Client: The target is a DUF7344 domain-containing protein from Halobacteria: MSNDPPPWLGTISTFVAVKANQEEVITMCSLLANRRRQLVILYLLNRDPDEWISMEEIARWVTAVRYEYSLEEAKGADYRNIRESLRHTHLRTLADAGVIKYDAQQTRVTPDARLPEVGRVFLHLLLLSSDVDGMMS

The starting minibinder is: MSYGEELLYDAASILKDNPNLSRKKRRAIRKFMRANIMANASVAGPDGPEVYAELKAKYLPDDDDDDDD

Folding the sequences together gives this model.
Amino acid sequence: MSNDPPPWLGTISTFVAVKANQEEVITMCSLLANRRRQLVILYLLNRDPDEWISMEEIARWVTAVRYEYSLEEAKGADYRNIRESLRHTHLRTLADAGVIKYDAQQTRVTPDARLPEVGRVFLHLLLLSSDVDGMMS
Amino acid sequence: MSYGEELLYDAASILKDNPNLSRKKRRAIRKFMRANIMANASVAGPDGPEVYAELKAKYLPDDDDDDDD
């Protein structure tokens, strides 16, 4: 990637960095475009980064928050639907993005390096959402 | 301090530093903060209720049930 472009062209490194930034924005917005993934992120932001947490524990908490249940009430069909969506879709999506580590055999997760970054993006999107809407073309 | 509590501190600072935020944005940020407090409290084991009350008093000193209009 490191080339010596003409001085007036700028640098190929600058062009690559701009394109990578655009793809990163798409990735972050996609991760946050699902309420179940948002809640998984928030739960794990409050866990020890060395701790492995069962998918079942996370699914119960997400169900409780989503439907306004106590943890003891987070059972039945709503819980099973959320648990299966985490198992088959959302945990893999988060793991592929480097937000969590996902042990599919033991159905456990732990925070990964990008988790704090996604949390901050989430907060800032809440602050800046109307500016983004106004800039749509 | 957990990453979640760092975000809670940052969210509180945003609310303090931006008094002219729309009612909808303030509500969304407060909802984000409540979810963070709930997540933190849920991992505190038997201290959960105390942790929830402590964080709510610290970061959401006025009641956050929409009567802060």

Consultant: All structures and outcomes here come from computer prediction, not laboratory measurement.

Client: What does L21R/F32Y do to the binder?

Consultant: Predicted affinity decreases sharply. Originally, L21 in the binder's loop rests against target L127, while F32 in its second helix sits among target L42, F122, L123 and L126. The mutant cannot be placed reliably, so its contacts are unknown. Both swaps bring polar groups to greasy surfaces, which may explain the loss.

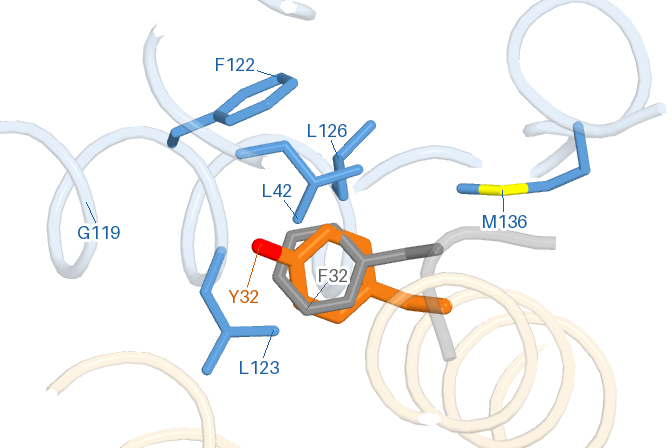
F32Y is shown with the old side chain gray, the new one orange, and target residues including L42, F122, L123 and L126 blue. Each close-up shows one of several predicted models, with close polar atoms joined by dashes; a bond that most other predictions lack is treated as absent in the text.

Client: How about K25E/A35F, in the second helix?

Consultant: This mutant is a far poorer predicted binder than the start. Binder K25 lies against target L127 and hydrogen-bonds to its backbone, whereas glutamate loses the bond and most of the contact. F35 reaches target L42, V65 and M136, where alanine made little contact. Either the lost lysine or the added bulk could be responsible.

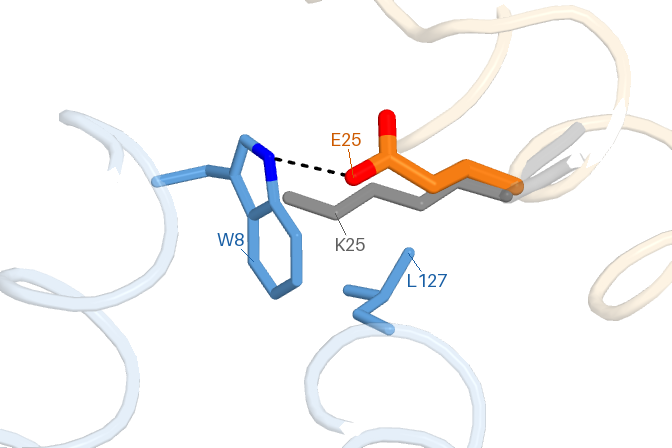
K25E is shown near target W8 and L127, with the old binder overlaid on the new pose.

Client: And Y3L/G4P, where the first helix begins?

Consultant: It is predicted to impair binding severely. Binder Y3 and G4 both form backbone hydrogen bonds with target L45, and the tyrosine also leans on target L45 and P116. No dependable arrangement emerges for the mutant. Proline lacks a backbone NH and could disrupt that bonding, though the lost ring may matter too.

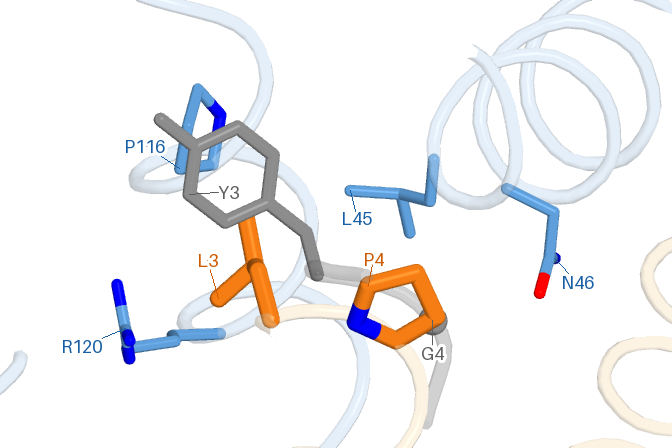
Y3L/G4P appears beside target L45, N46, P116 and R120.

Client: What happens with L21I/F32Y?

Consultant: The pair is predicted to be very harmful. Binder I21 only grazes target L127. Y32 keeps the phenylalanine's neighbors and adds a hydrogen bond to the backbone of target G119. That bond may not repay the cost of burying a hydroxyl, but both mutants with F32Y also change binder L21, so the blame cannot be separated.

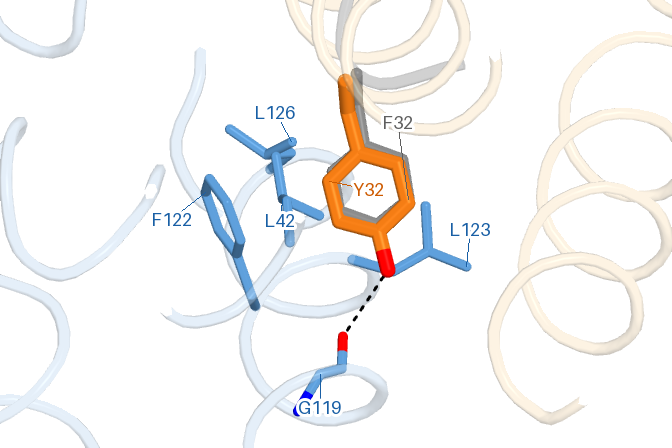
F32Y is drawn among target L42, G119, F122, L123 and L126.

Client: What about S42D, in the second helix?

Consultant: Predicted affinity decreases, so the start remains the working design. The serine hardly meets target Y43 and W61. Aspartate hydrogen-bonds to that tyrosine but sits near target E57, where like charges may repel. The salt bridge from binder D10 to target R120 also disappears.

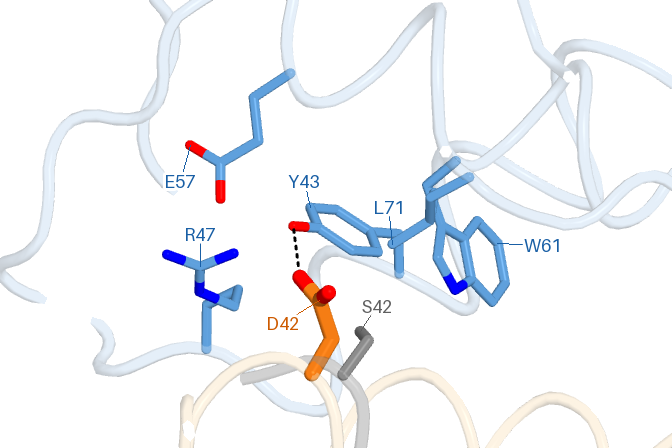
S42D is shown with target Y43, E57 and W61.

Client: How does Y3W/A35E fare?

Consultant: It is predicted to improve binding and becomes the working design. Binder W3 loses the tyrosine's backbone bond, but its larger ring reaches target P49, P111 and L115 as well as L45 and P116. Binder E35 forms a salt bridge with target R35 and touches V65, although binder K31 now lies near that arginine too. The broader nonpolar contact, the charge pairing or both could account for the gain.

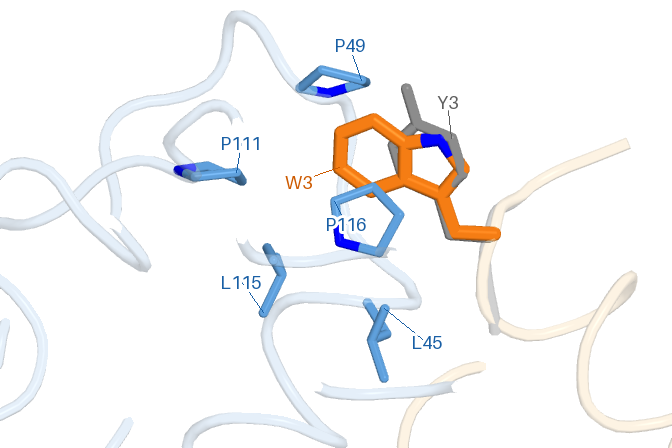
Y3W appears with target L45, P49, P111, L115 and P116.

Client: From there, what does W3M do?

Consultant: The swap is predicted to be harmless but brings no gain, so W3 stays. Methionine retains only target L45 and P116, suggesting that tryptophan's wider reach is not essential.

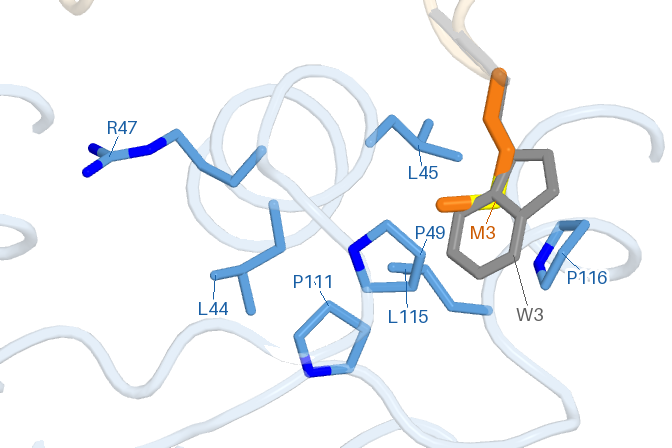
W3M is drawn beside target L45, P49, P111, L115 and P116.

Client: And S42E?

Consultant: Predicted affinity is about the same, and serine stays. Glutamate makes fuller contact with target Y43 and W61. Its extra length may let it avoid target E57 better than aspartate does, though the working design also differs between those mutants.

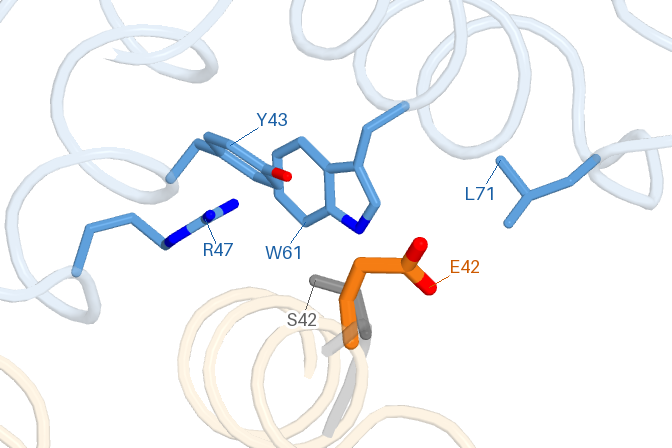
S42E is shown near target Y43, R47, W61 and L71.

Client: What comes of E5Q/N36H, one swap in each helix?

Consultant: That mutant is a poorer predicted binder. Binder position 5 only brushes target N46 with either residue. Binder N36 hydrogen-bonds to that asparagine, including through a backbone bond. Histidine loses the backbone bond, keeps another, and presses against target L42 and L45. A disturbed polar fit is plausible, though neither swap is isolated.

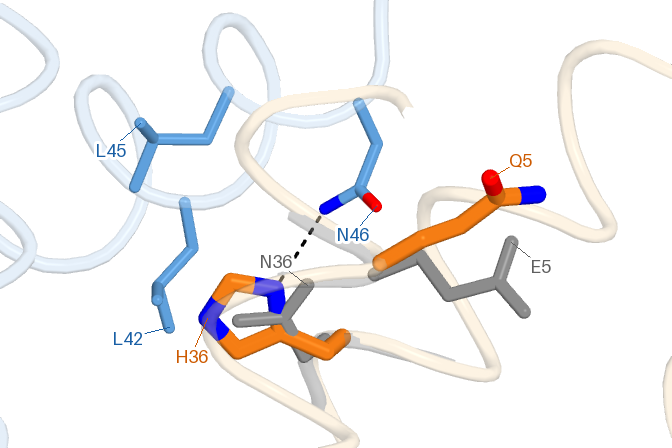
N36H and E5Q appear with target L42, L45 and N46.

Client: What about L7Y/K31L?

Consultant: Together they are predicted to be harmful. Binder L7, in the first helix, nestles against target L45, G119 and R120. Tyrosine keeps these and hydrogen-bonds to the backbone of target P116, while K31L removes a positive charge near target R35. Both look favorable, so the contacts do not explain the result.

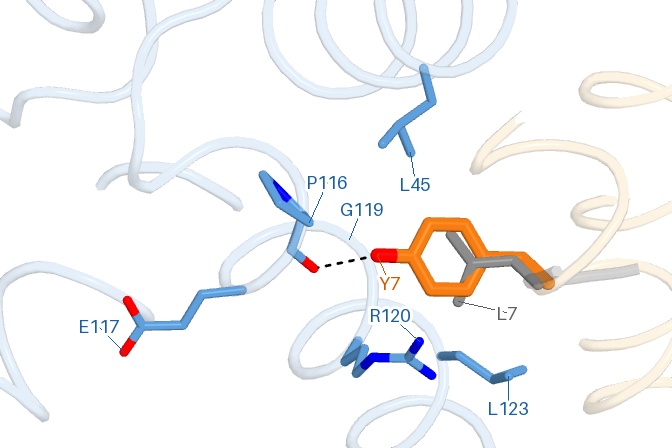
L7Y is drawn with target L45, P116, G119 and R120.

Client: How does S42Y compare?

Consultant: Predicted binding is essentially unchanged, and the swap is not kept. The ring spreads over target Y43, E57, W61 and L71, far beyond serine's reach, so more contact need not mean higher predicted affinity.

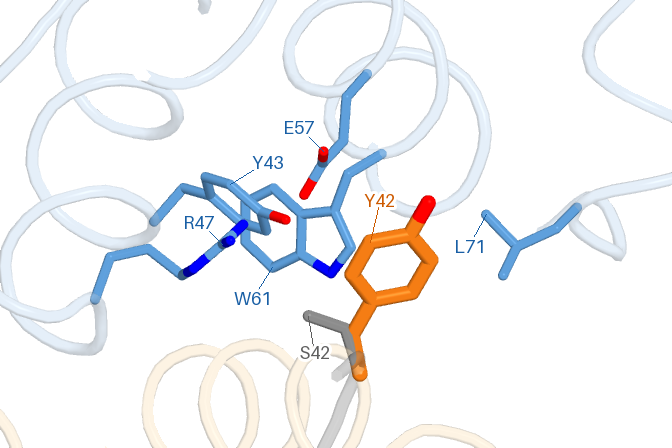
S42Y is shown among target Y43, E57, W61 and L71.

Client: What does D10E/F32M give?

Consultant: Predicted affinity increases, making this the working design. In the first helix, E10 settles against target L123, which aspartate scarcely reached. M32 keeps target L42, F122, L123 and L126, and its flexible nonpolar chain may fit them more comfortably than a rigid ring. Elsewhere, binder L7 and I29 gain target L123 and binder E35 gains target L39, while binder W3 and L7 lose target P111 and L45, respectively. Neither swap can take sole credit.

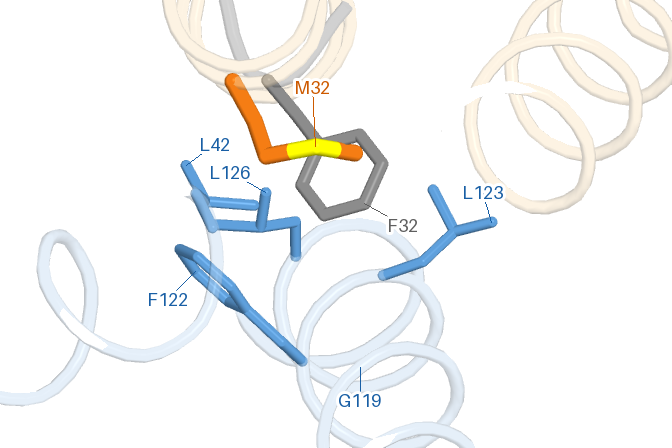
F32M appears amid target L42, G119, F122, L123 and L126.

Client: And N40A, in the second helix?

Consultant: This swap is predicted to be helpful and joins the working design. Alanine gives up a hydrogen bond to target N46 but still touches it, and binder V43 now meets that residue too. The small, helix-favoring side chain may let the helix sit more snugly.

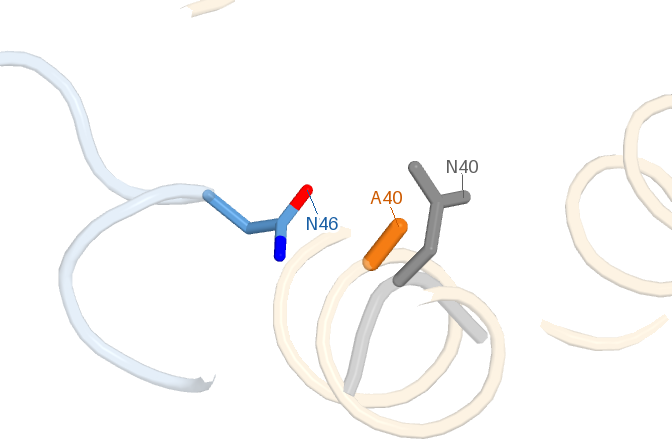
N40A is drawn next to target N46.

Client: What is the effect of E10Y?

Consultant: Predicted affinity holds roughly level, so E10 stays. Glutamate lies along target R120 and L123. Tyrosine keeps the leucine and trades the arginine for contact and a hydrogen bond with target H124, apparently an even exchange.

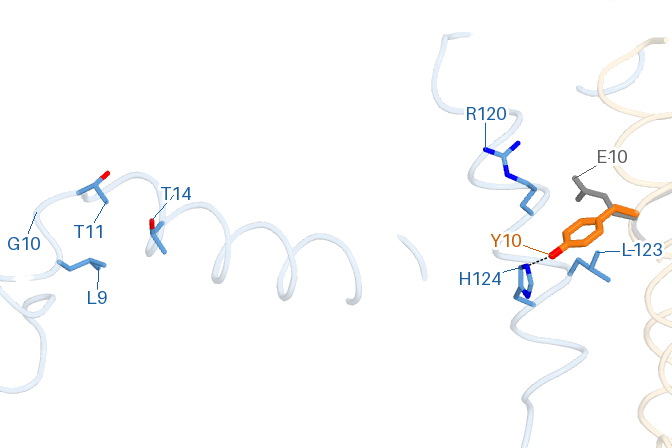
E10Y is shown with target residues including R120, L123 and H124.

Client: How about D17K, in the first helix?

Consultant: The charge reversal is predicted to be harmless, with no benefit to carry forward. Neither side chain makes lasting contact with the target, which probably explains it.

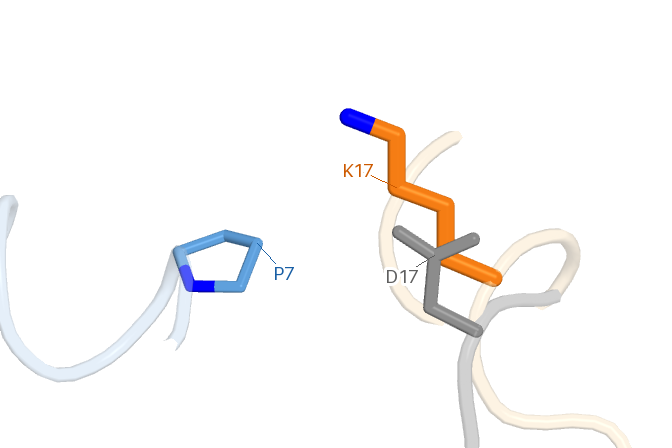
D17K appears with target P7.

Client: And Y9F/S22T?

Consultant: There is little change in predicted binding, and the working design stands. Binder position 9 in the first helix and position 22 in the loop have no consistent target partner before or after.

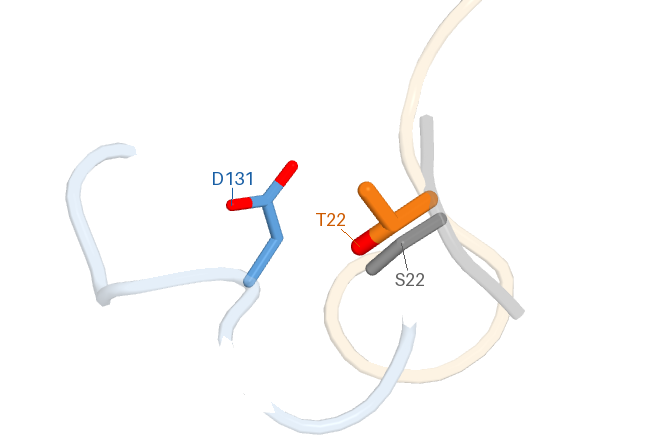
S22T is drawn with target D131.

Client: What happens with I29V/E35Q, in the second helix?

Consultant: This mutant is a comparable predicted binder and is not adopted. Valine preserves isoleucine's contacts with target L123 and L127. Glutamine loses the salt bridge to target R35 but still touches L39 and V65, suggesting the charge pair is dispensable here.

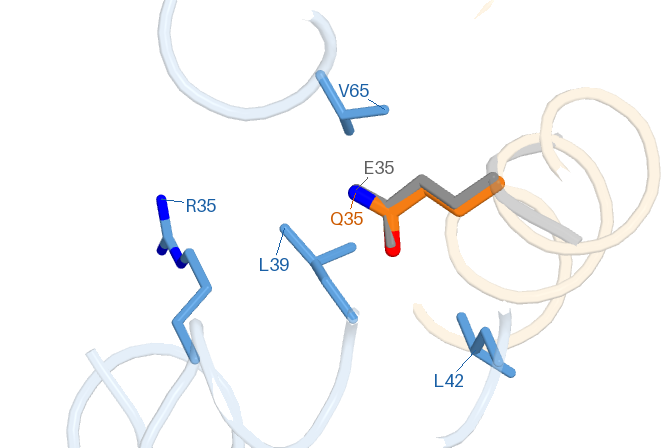
E35Q is shown beside target R35, L39, L42 and V65.

Client: Which design is best overall?

Consultant: The one carrying Y3W/D10E/F32M/A35E/N40A, a far better predicted binder than the start, with a confidently modelled interface: MSWGEELLYEAASILKDNPNLSRKKRRAIRKMMRENIMAAASVAGPDGPEVYAELKAKYLPDDDDDDDD

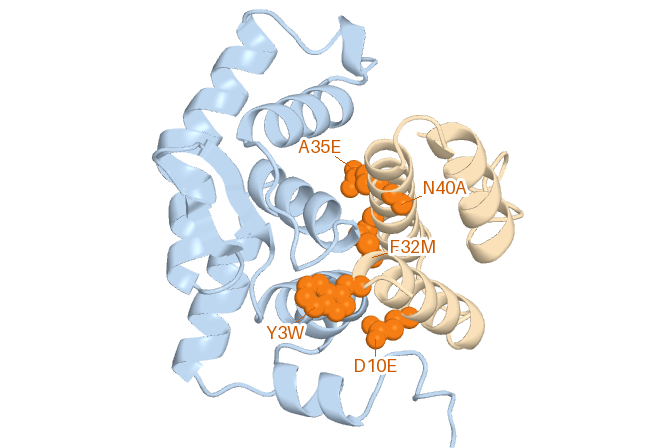
The final complex shows the target in pale blue, the binder in pale orange, and side chains that differ from the start as orange spheres.

Client: So what does this target want from a binder?

Consultant: The predictions favor nonpolar coverage of target L42, F122, L123, L126 and L127, supplied by binder L7, A11, I14, L21, I29 and M32. Beside that patch, binder K25 bonds to the backbone of target L127 and pairs with target D131, and glutamate or tyrosine at binder position 10 reaches target L123.

Around target L45 and N46, they favor a sizable nonpolar residue such as tryptophan or methionine at binder position 3, glycine at 4 for backbone bonding, asparagine at 36, and alanine over asparagine at 40. Glutamate or glutamine suits binder position 35, against target L39 and V65. The swaps at binder positions 9, 17, 22 and 42 offer no predicted gain.

They disfavor aspartate at binder position 42, near target E57. They also caution against G4P, L7Y, L21R, L21I, K25E, F32Y and N36H, although each appears only in a pair, so partners such as A35F or K31L may share the blame. Throughout, a close fit seems to count for more than an added hydrogen bond.